Student: How can a binder grip a site that mixes a tryptophan and small nonpolar patches with charged side chains and loop backbone? The target is a pyridoxamine 5'-phosphate oxidase N-terminal domain-containing protein from Mycobacteriaceae.

Target sequence: MPRKLSDEQIETLLDERPGWAILTTLDGDGFPHTVPLGYFRSGRDIVMGVRDGTHKVTNVEADSKASVMVEAGSTMADIRGVMVQGHARIVREPSETLQLAREGARSRGVPESEWPTEPRPGVVYIRVTPVRTRSWDYSD

Starting nanobody: QVQLVESGGGLVRTGGSLRLSCAASGSSYRIYMMKWYRQAPGLQREWIATILRFGPPAYASSVEGRFTGSRENEETVYLYLNNLEPEDTAVYYCEVSYGSSGVSYWGQGTQVTVSS

A model of the two together, with the target as the first chain:
Amino acid sequence: MPRKLSDEQIETLLDERPGWAILTTLDGDGFPHTVPLGYFRSGRDIVMGVRDGTHKVTNVEADSKASVMVEAGSTMADIRGVMVQGHARIVREPSETLQLAREGARSRGVPESEWPTEPRPGVVYIRVTPVRTRSWDYSD
Amino acid sequence: QVQLVESGGGLVRTGGSLRLSCAASGSSYRIYMMKWYRQAPGLQREWIATILRFGPPAYASSVEGRFTGSRENEETVYLYLNNLEPEDTAVYYCEVSYGSSGVSYWGQGTQVTVSS
Repeated sequence: MPRKLSDEQIETLLDERPGWAILTTLDGDGFPHTVPLGYFRSGRDIVMGVRDGTHKVTNVEADSKASVMVEAGSTMADIRGVMVQGHARIVREPSETLQLAREGARSRGVPESEWPTEPRPGVVYIRVTPVRTRSWDYSD
Repeated sequence: QVQLVESGGGLVRTGGSLRLSCAASGSSYRIYMMKWYRQAPGLQREWIATILRFGPPAYASSVEGRFTGSRENEETVYLYLNNLEPEDTAVYYCEVSYGSSGVSYWGQGTQVTVSS
């Protein structure tokens, strides 16, 4: 059985450079809906910028339960990952979306002089607050 | 270990266009984010574009509206340089960072020269 990641290793995996995460939300009939997308951290939360009106946005508004999975590694000897289960909400307020857009730009290494100064039209954020985590570490 | 090769540079006149490409090889996993930088003689390397696997590209204000990035596939990105001006003269580099590893890989660059 794989080891679990330490709390520090989990934060390192989640905080180091933005990457792909796998987001799962619940459809109205209870089936999971799973998509890949980019994310960044804001405090303890996992944040994803998305187009308003998409399926995942509708799902979150109807049922806040969500999971986010992040993994790394390419061989059995270096595979590791974390699944975060939490409650998601949609951030739409313009001053908040601007703040998150700027945090996202920072996480992607955009120079501060080029960070957005206005909210992007049609973009909202899914903000997942963790409830519990599960992890696996096959690395040596 | 990922290797990056930029190509497509050359000499063009003011107002001209070029297409740069960056091809990644040797990656043992998918590459989410590829970036373009440039460095003019005597200046610091300048970020100019970020091309995501999922999501819209981002551009430096100095090139927005003139440069357009696109992703051909998981290993190849393009940068279309339009309405070129002499101040766009630089060596153009692509860069890839792996997620949690934090390691950055750079190509050797491709020269763009814009004559007046």

Tutor: It has to cover nonpolar surface while finding partners for the polar groups it buries. Initially, binder R30, Y32, R53 and F54 gather around target W20, while binder M33 and L52 lie against target R108. Numbering is sequential along each chain, with no antibody scheme. Every structure and change in binding here is computed rather than measured.

Student: Is the R30N+S97G+S101G mutant better, worse or a tie?

Tutor: Worse, by prediction. Binder R30 rests on target W20, which the shorter asparagine only grazes. Neither glycine holds a contact, though binder Y98 gains one with target R17. Reduced tryptophan coverage or a floppier CDR3 could be responsible.

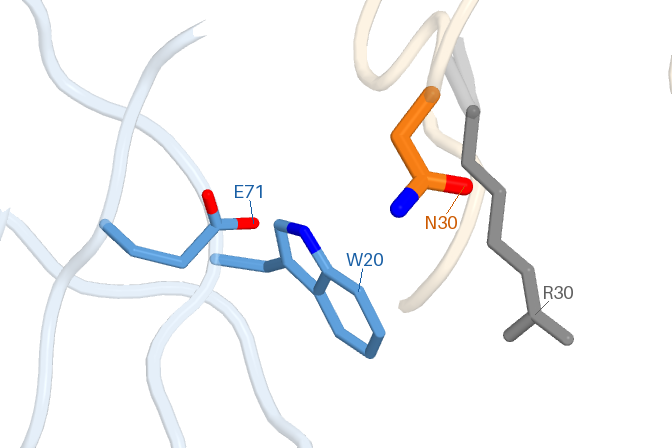
R30N beside target W20 and E71, with the old side chain gray, the new one orange and target residues blue. Dashes in these pictures mark polar contacts in a single prediction; only those that persist from model to model count as bonds in the text.

Student: If the starting design acquires S100R, which way does binding move?

Tutor: Probably nowhere; the prediction stays flat. Serine brushes target E16, whereas arginine forms a salt bridge with target D15. That pairing may only repay the cost of shedding water. The starting sequence remains the working design.

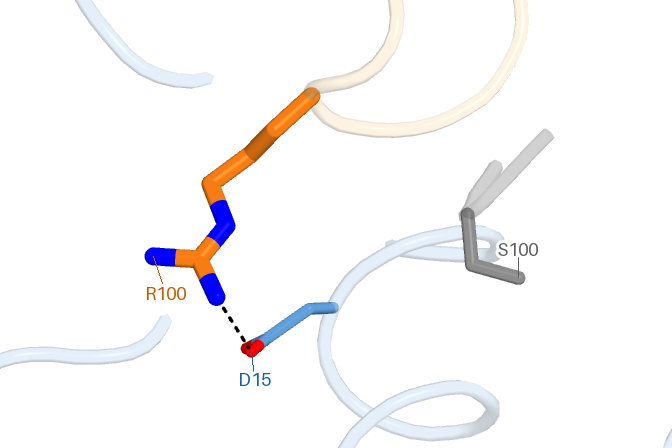
S100R with target D15, the old binder laid onto the new pose.

Student: What does P56F do to binding strength?

Tutor: Predicted strength increases, and this mutant becomes the working design. The CDR2 proline hardly reaches target R120, but phenylalanine lies against target G49, R120 and V123. Its larger ring plausibly buries surface that proline leaves open.

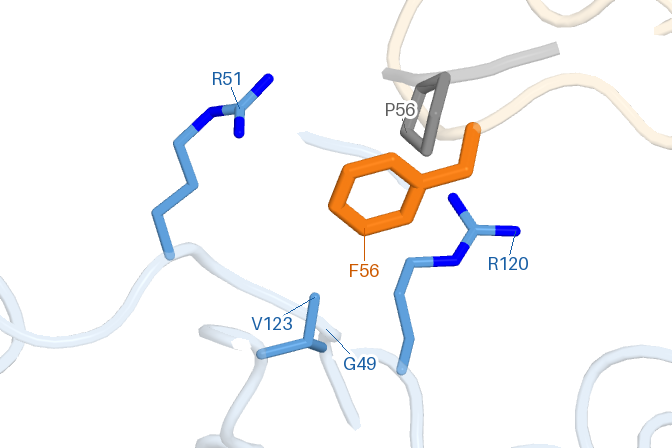
P56F among target G49, R51, R120 and V123.

Student: How would you label P57I+Y98M+G99Y?

Tutor: Far worse in the prediction, with no reliable bound arrangement. Beforehand, binder P57 skims target R120, binder G99 skims target E16 and R17, and binder Y98 has no steady partner. Such light contacts don't explain the loss, though replacing proline and glycine may reshape the loops.

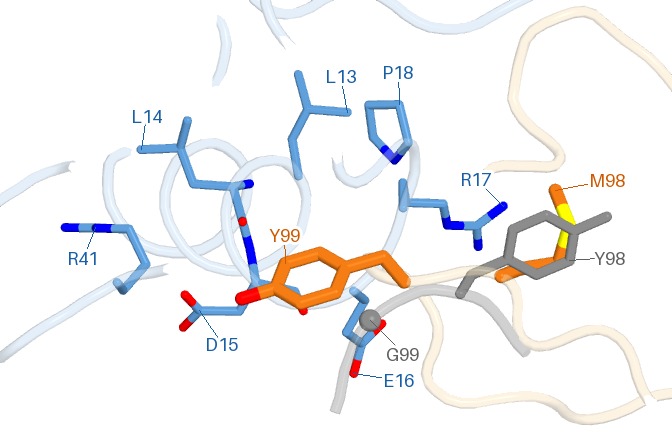
G99Y and Y98M laid onto the earlier pose, near target E16, R17 and P18.

Student: Suppose the working design takes R53N+A58Y+S100A. Where does binding go?

Tutor: Upward, as computed, and all three replacements carry forward. Binder A58 barely reaches target V110, while tyrosine spans target A105, R108 and V110. Binder N53 keeps the contact with target W20, and the backbone of binder A100 hydrogen-bonds to target E16. Binder T50 also takes over from K35 in bonding to the target's R108 backbone. The added aromatic coverage is an attractive explanation, but its contribution isn't isolated.

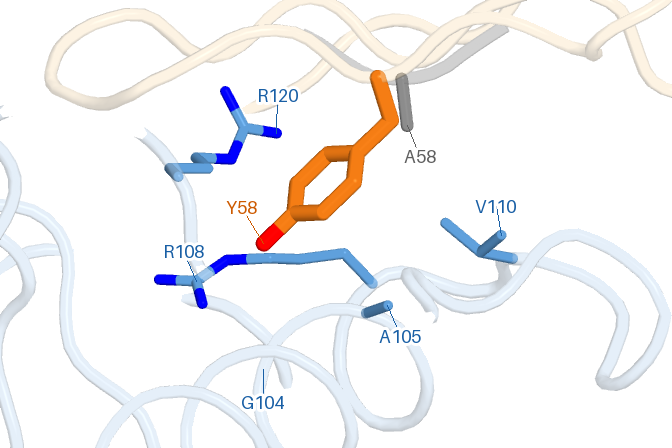
A58Y beside target A105, R108 and V110.

Student: What is the impact of Y32T+Y58K+Y59W?

Tutor: Predicted binding falls sharply, and no dependable pose emerges. The mutant removes binder Y32's ring from target P18, G19 and W20, and puts a positive lysine where binder Y58 meets positive target R108. Either could hurt, as could enlarging binder Y59, previously just touching target E114.

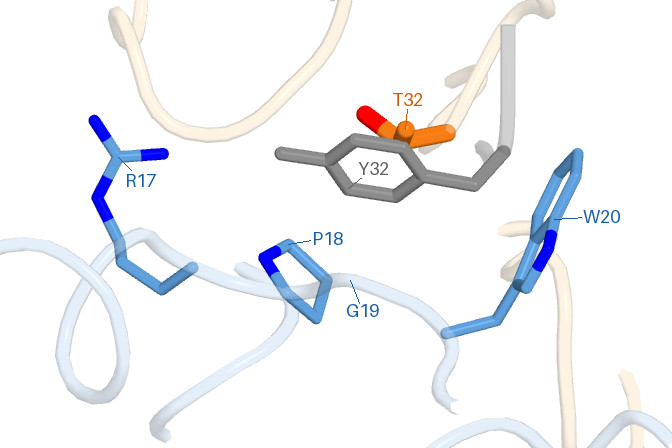
Y32T laid onto the earlier pose, with target R17, P18, G19 and W20.

Student: Better, worse or tie for R30S+Y32F+F56N?

Tutor: Far worse, computationally, and the binder's placement is uncertain. In the working design, binder R30 touches target W20 and pairs with target E71, while binder F56 covers target R120 and V123. Small polar replacements probably cannot do those jobs. Binder Y32 also loses its hydroxyl, at an unknown cost.

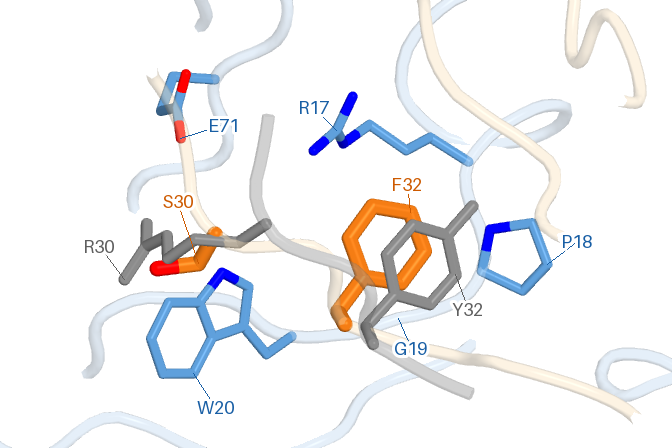
Y32F and R30S near target G19, W20 and E71.

Student: Which direction would G102P push binding?

Tutor: Neither, by prediction, so it isn't kept. The glycine has no steady contact, and proline merely grazes target E16. Several polar links disappear, including binder R30's salt bridge to target E71, suggesting that they add little here.

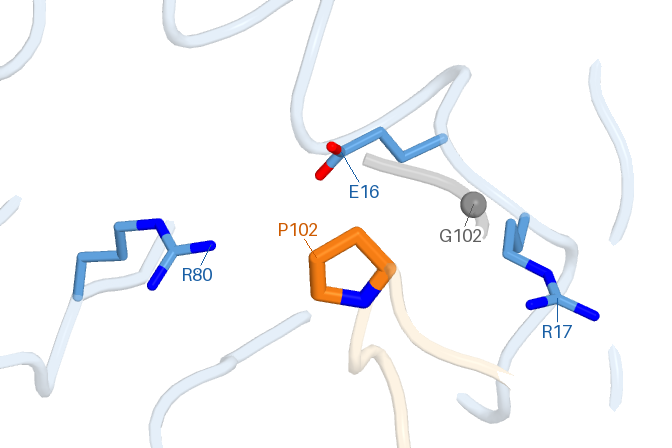
G102P near target E16, R17 and R80, the old binder laid onto the new pose.

Student: How does L52I+G99A+A100R affect binding strength?

Tutor: Modelled strength increases, giving a new working design. Binder I52 stays against target R108, and binder A99 reaches target W20, where glycine only brushed target E16. Binder position 100 leaves target E16: the arginine forms a salt bridge with target E71, rests on target A72, and makes backbone-to-backbone hydrogen bonds with target P18 and G73. Binder R30 gives up its own bridge to that glutamate.

The same arginine ties earlier when paired with target D15, so its value seems to depend on how its neighbors seat the loop.

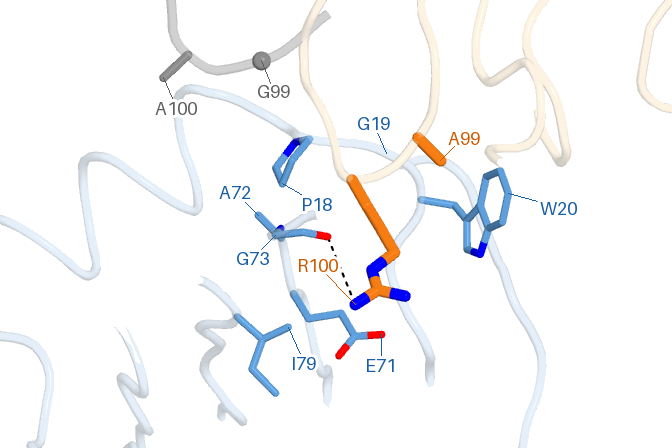
A100R and G99A with target P18, W20, E71 and G73, the old binder laid onto the new pose.

Student: What is the verdict on Y29F+M33Q+N53L?

Tutor: Worse, as predicted. Binder Y29 hydrogen-bonds to the backbone of target G73 and S74; phenylalanine lacks the hydroxyl and sits against target R17. Binder Q33 gains contact with target R108, but binder L53 scarcely meets target W20. Binder R100 swaps target E71 for D15.

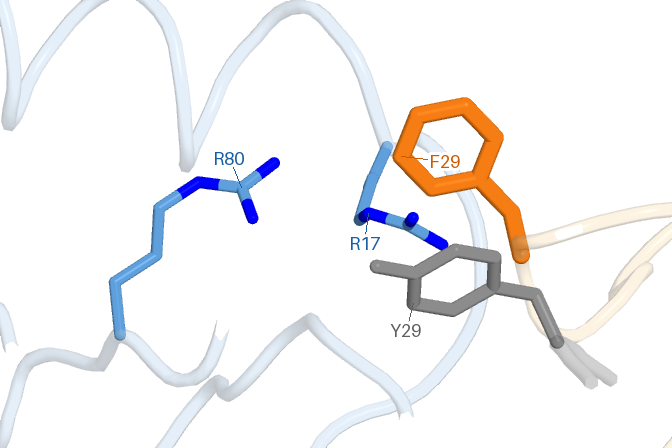
Y29F near target R17 and R80, the old binder laid onto the new pose.

Student: And if the working design acquires R30P+M33Q+N53L?

Tutor: Expected binding drops steeply. Proline loses binder R30's contact with target W20, although binder L53 does rest on that ring, and binder Q33 just brushes target R108. Binder A99 and R100 lose their respective links to target W20 and E71. Proline may distort CDR1, but this mutant also differs from the previous one at position 29.

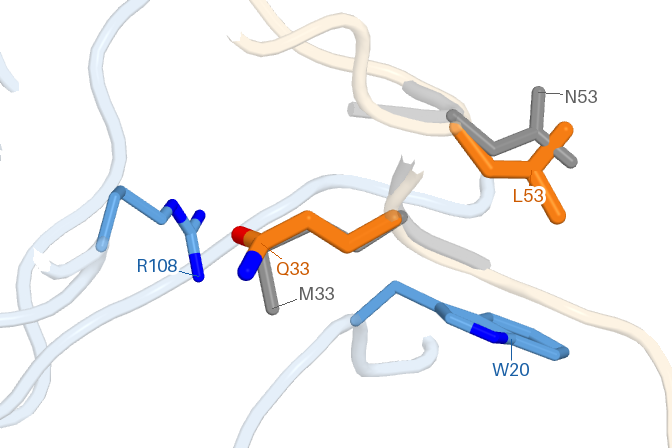
N53L and M33Q with target W20 and R108.

Student: What does N53L do alone?

Tutor: Predicted binding weakens. Leucine is greasier than asparagine, yet makes less contact with target W20. The pose shifts, taking binder A99 off that ring and breaking binder R100's bridge to target E71. A CDR2 replacement can apparently unsettle CDR3.

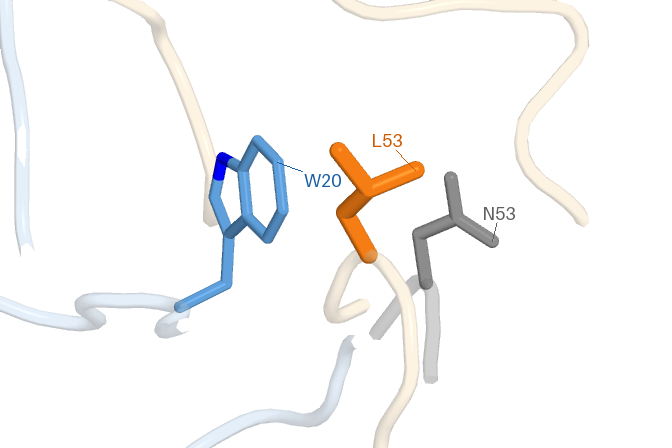
N53L beside target W20.

Student: How does R30Y+Y58E+R100Y rate?

Tutor: Worse, by computation. Binder Y30 still meets target W20. Binder E58 forms a salt bridge with target R108 but gives up tyrosine's broad coverage, and binder Y100 stays against target E71 and A72 without the charge pairing. The new bridge seemingly cannot offset the combined losses.

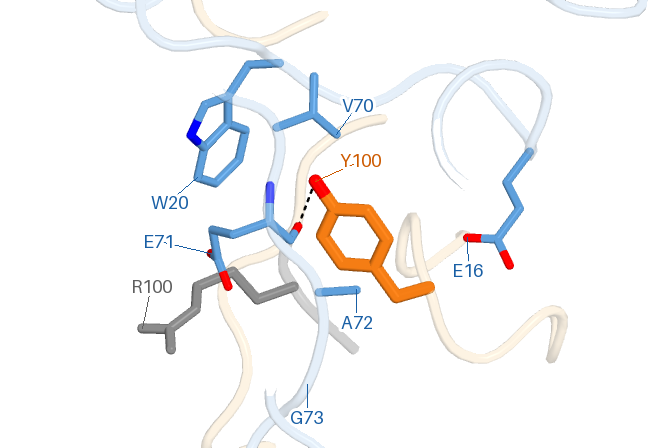
R100Y near target E71, A72 and G73, the old binder laid onto the new pose.

Student: Where would Y29F alone move binding?

Tutor: Downward, in the prediction. The hydrogen bonds to the target's G73 and S74 backbone vanish, and the ring settles against target A72 and R80. The pose shifts, and binder R100 loses its bridge to target E71 while binder R30 regains one. Only a hydroxyl is removed, so it probably helps hold the loops in register.

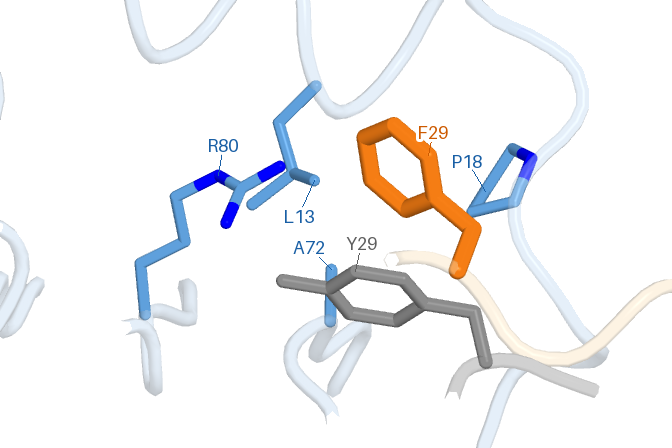
Y29F with target P18, A72 and R80, the old binder laid onto the new pose.

Student: What effect does Y32R+N53W+Y59T have?

Tutor: Computed binding strength decreases. Binder R32 and W53 both maintain contact with target W20, while binder T59 loses a faint touch on target E114. The new arginine pairs with target E71 but approaches positive target R17. The pose shifts and binder R100 loses its bridge, so repulsion and competition for the glutamate may both contribute.

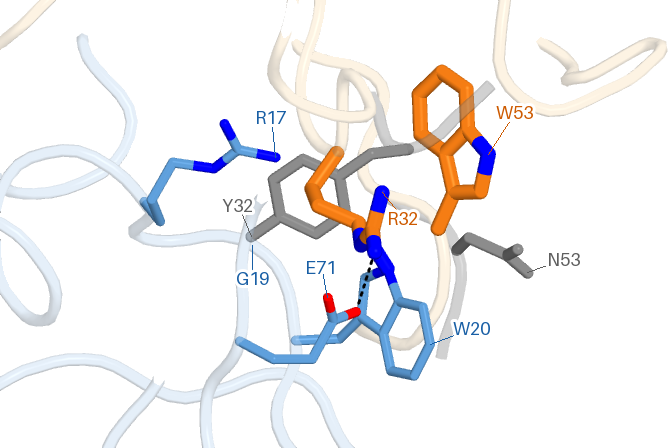
Y32R and N53W among target R17, G19, W20 and E71.

Student: Is T50R+F54Y+R100N better, worse or level?

Tutor: Far worse by prediction, with no trustworthy docking. Binder F54 normally nestles against target W20, P36 and L37, where an added hydroxyl may fit poorly. Binder T50, barely touching target R108, becomes a bulky like charge, and binder N100 cannot form the salt bridge to target E71. These possible causes can't be separated.

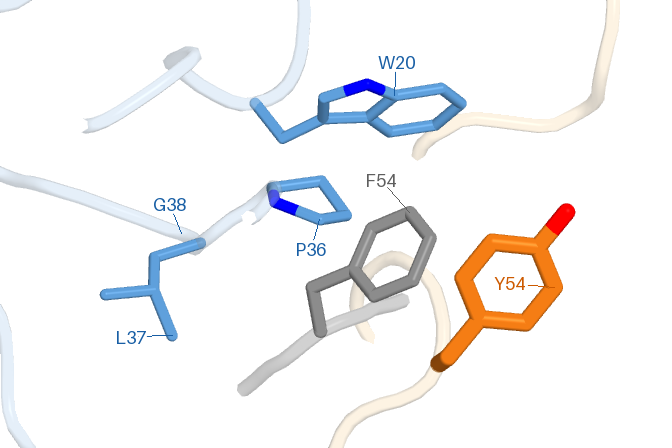
F54Y laid onto the earlier pose, with target W20, P36, L37 and G38.

Student: Which design comes out best overall?

Tutor: The one carrying L52I+R53N+P56F+A58Y+G99A+S100R. It is predicted to bind far better than the start, with a confidently modelled interface.

Its sequence: QVQLVESGGGLVRTGGSLRLSCAASGSSYRIYMMKWYRQAPGLQREWIATIINFGFPYYASSVEGRFTGSRENEETVYLYLNNLEPEDTAVYYCEVSYARSGVSYWGQGTQVTVSS

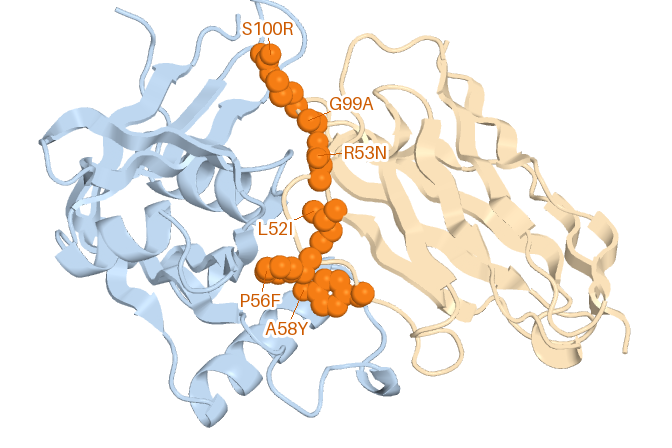
The whole final complex, target pale blue and binder pale orange, with side chains that differ from the start as orange spheres.

Student: So what does this target want from a binder?

Tutor: The predictions favor aromatic coverage from CDR2: binder F54 against target W20, P36 and L37, binder F56 against target G49, R120 and V123, and binder Y58 across target A105, R108 and V110. Binder R30, Y32, N53 and A99 surround target W20, while framework W47 and S61 meet target E114.

They also favor precisely placed polar groups: binder Y29's hydroxyl at the target's G73 and S74 backbone, and binder R100 paired with target E71. Single replacements support F56, Y29 and N53 most directly; the rest is inferred from contacts and combined mutants.

They disfavor leucine at binder position 53 and losing the hydroxyl at 29. More tentatively, avoid shortening binder R30 or trading the tyrosines at 32 and 58 for charges, even when a new salt bridge forms.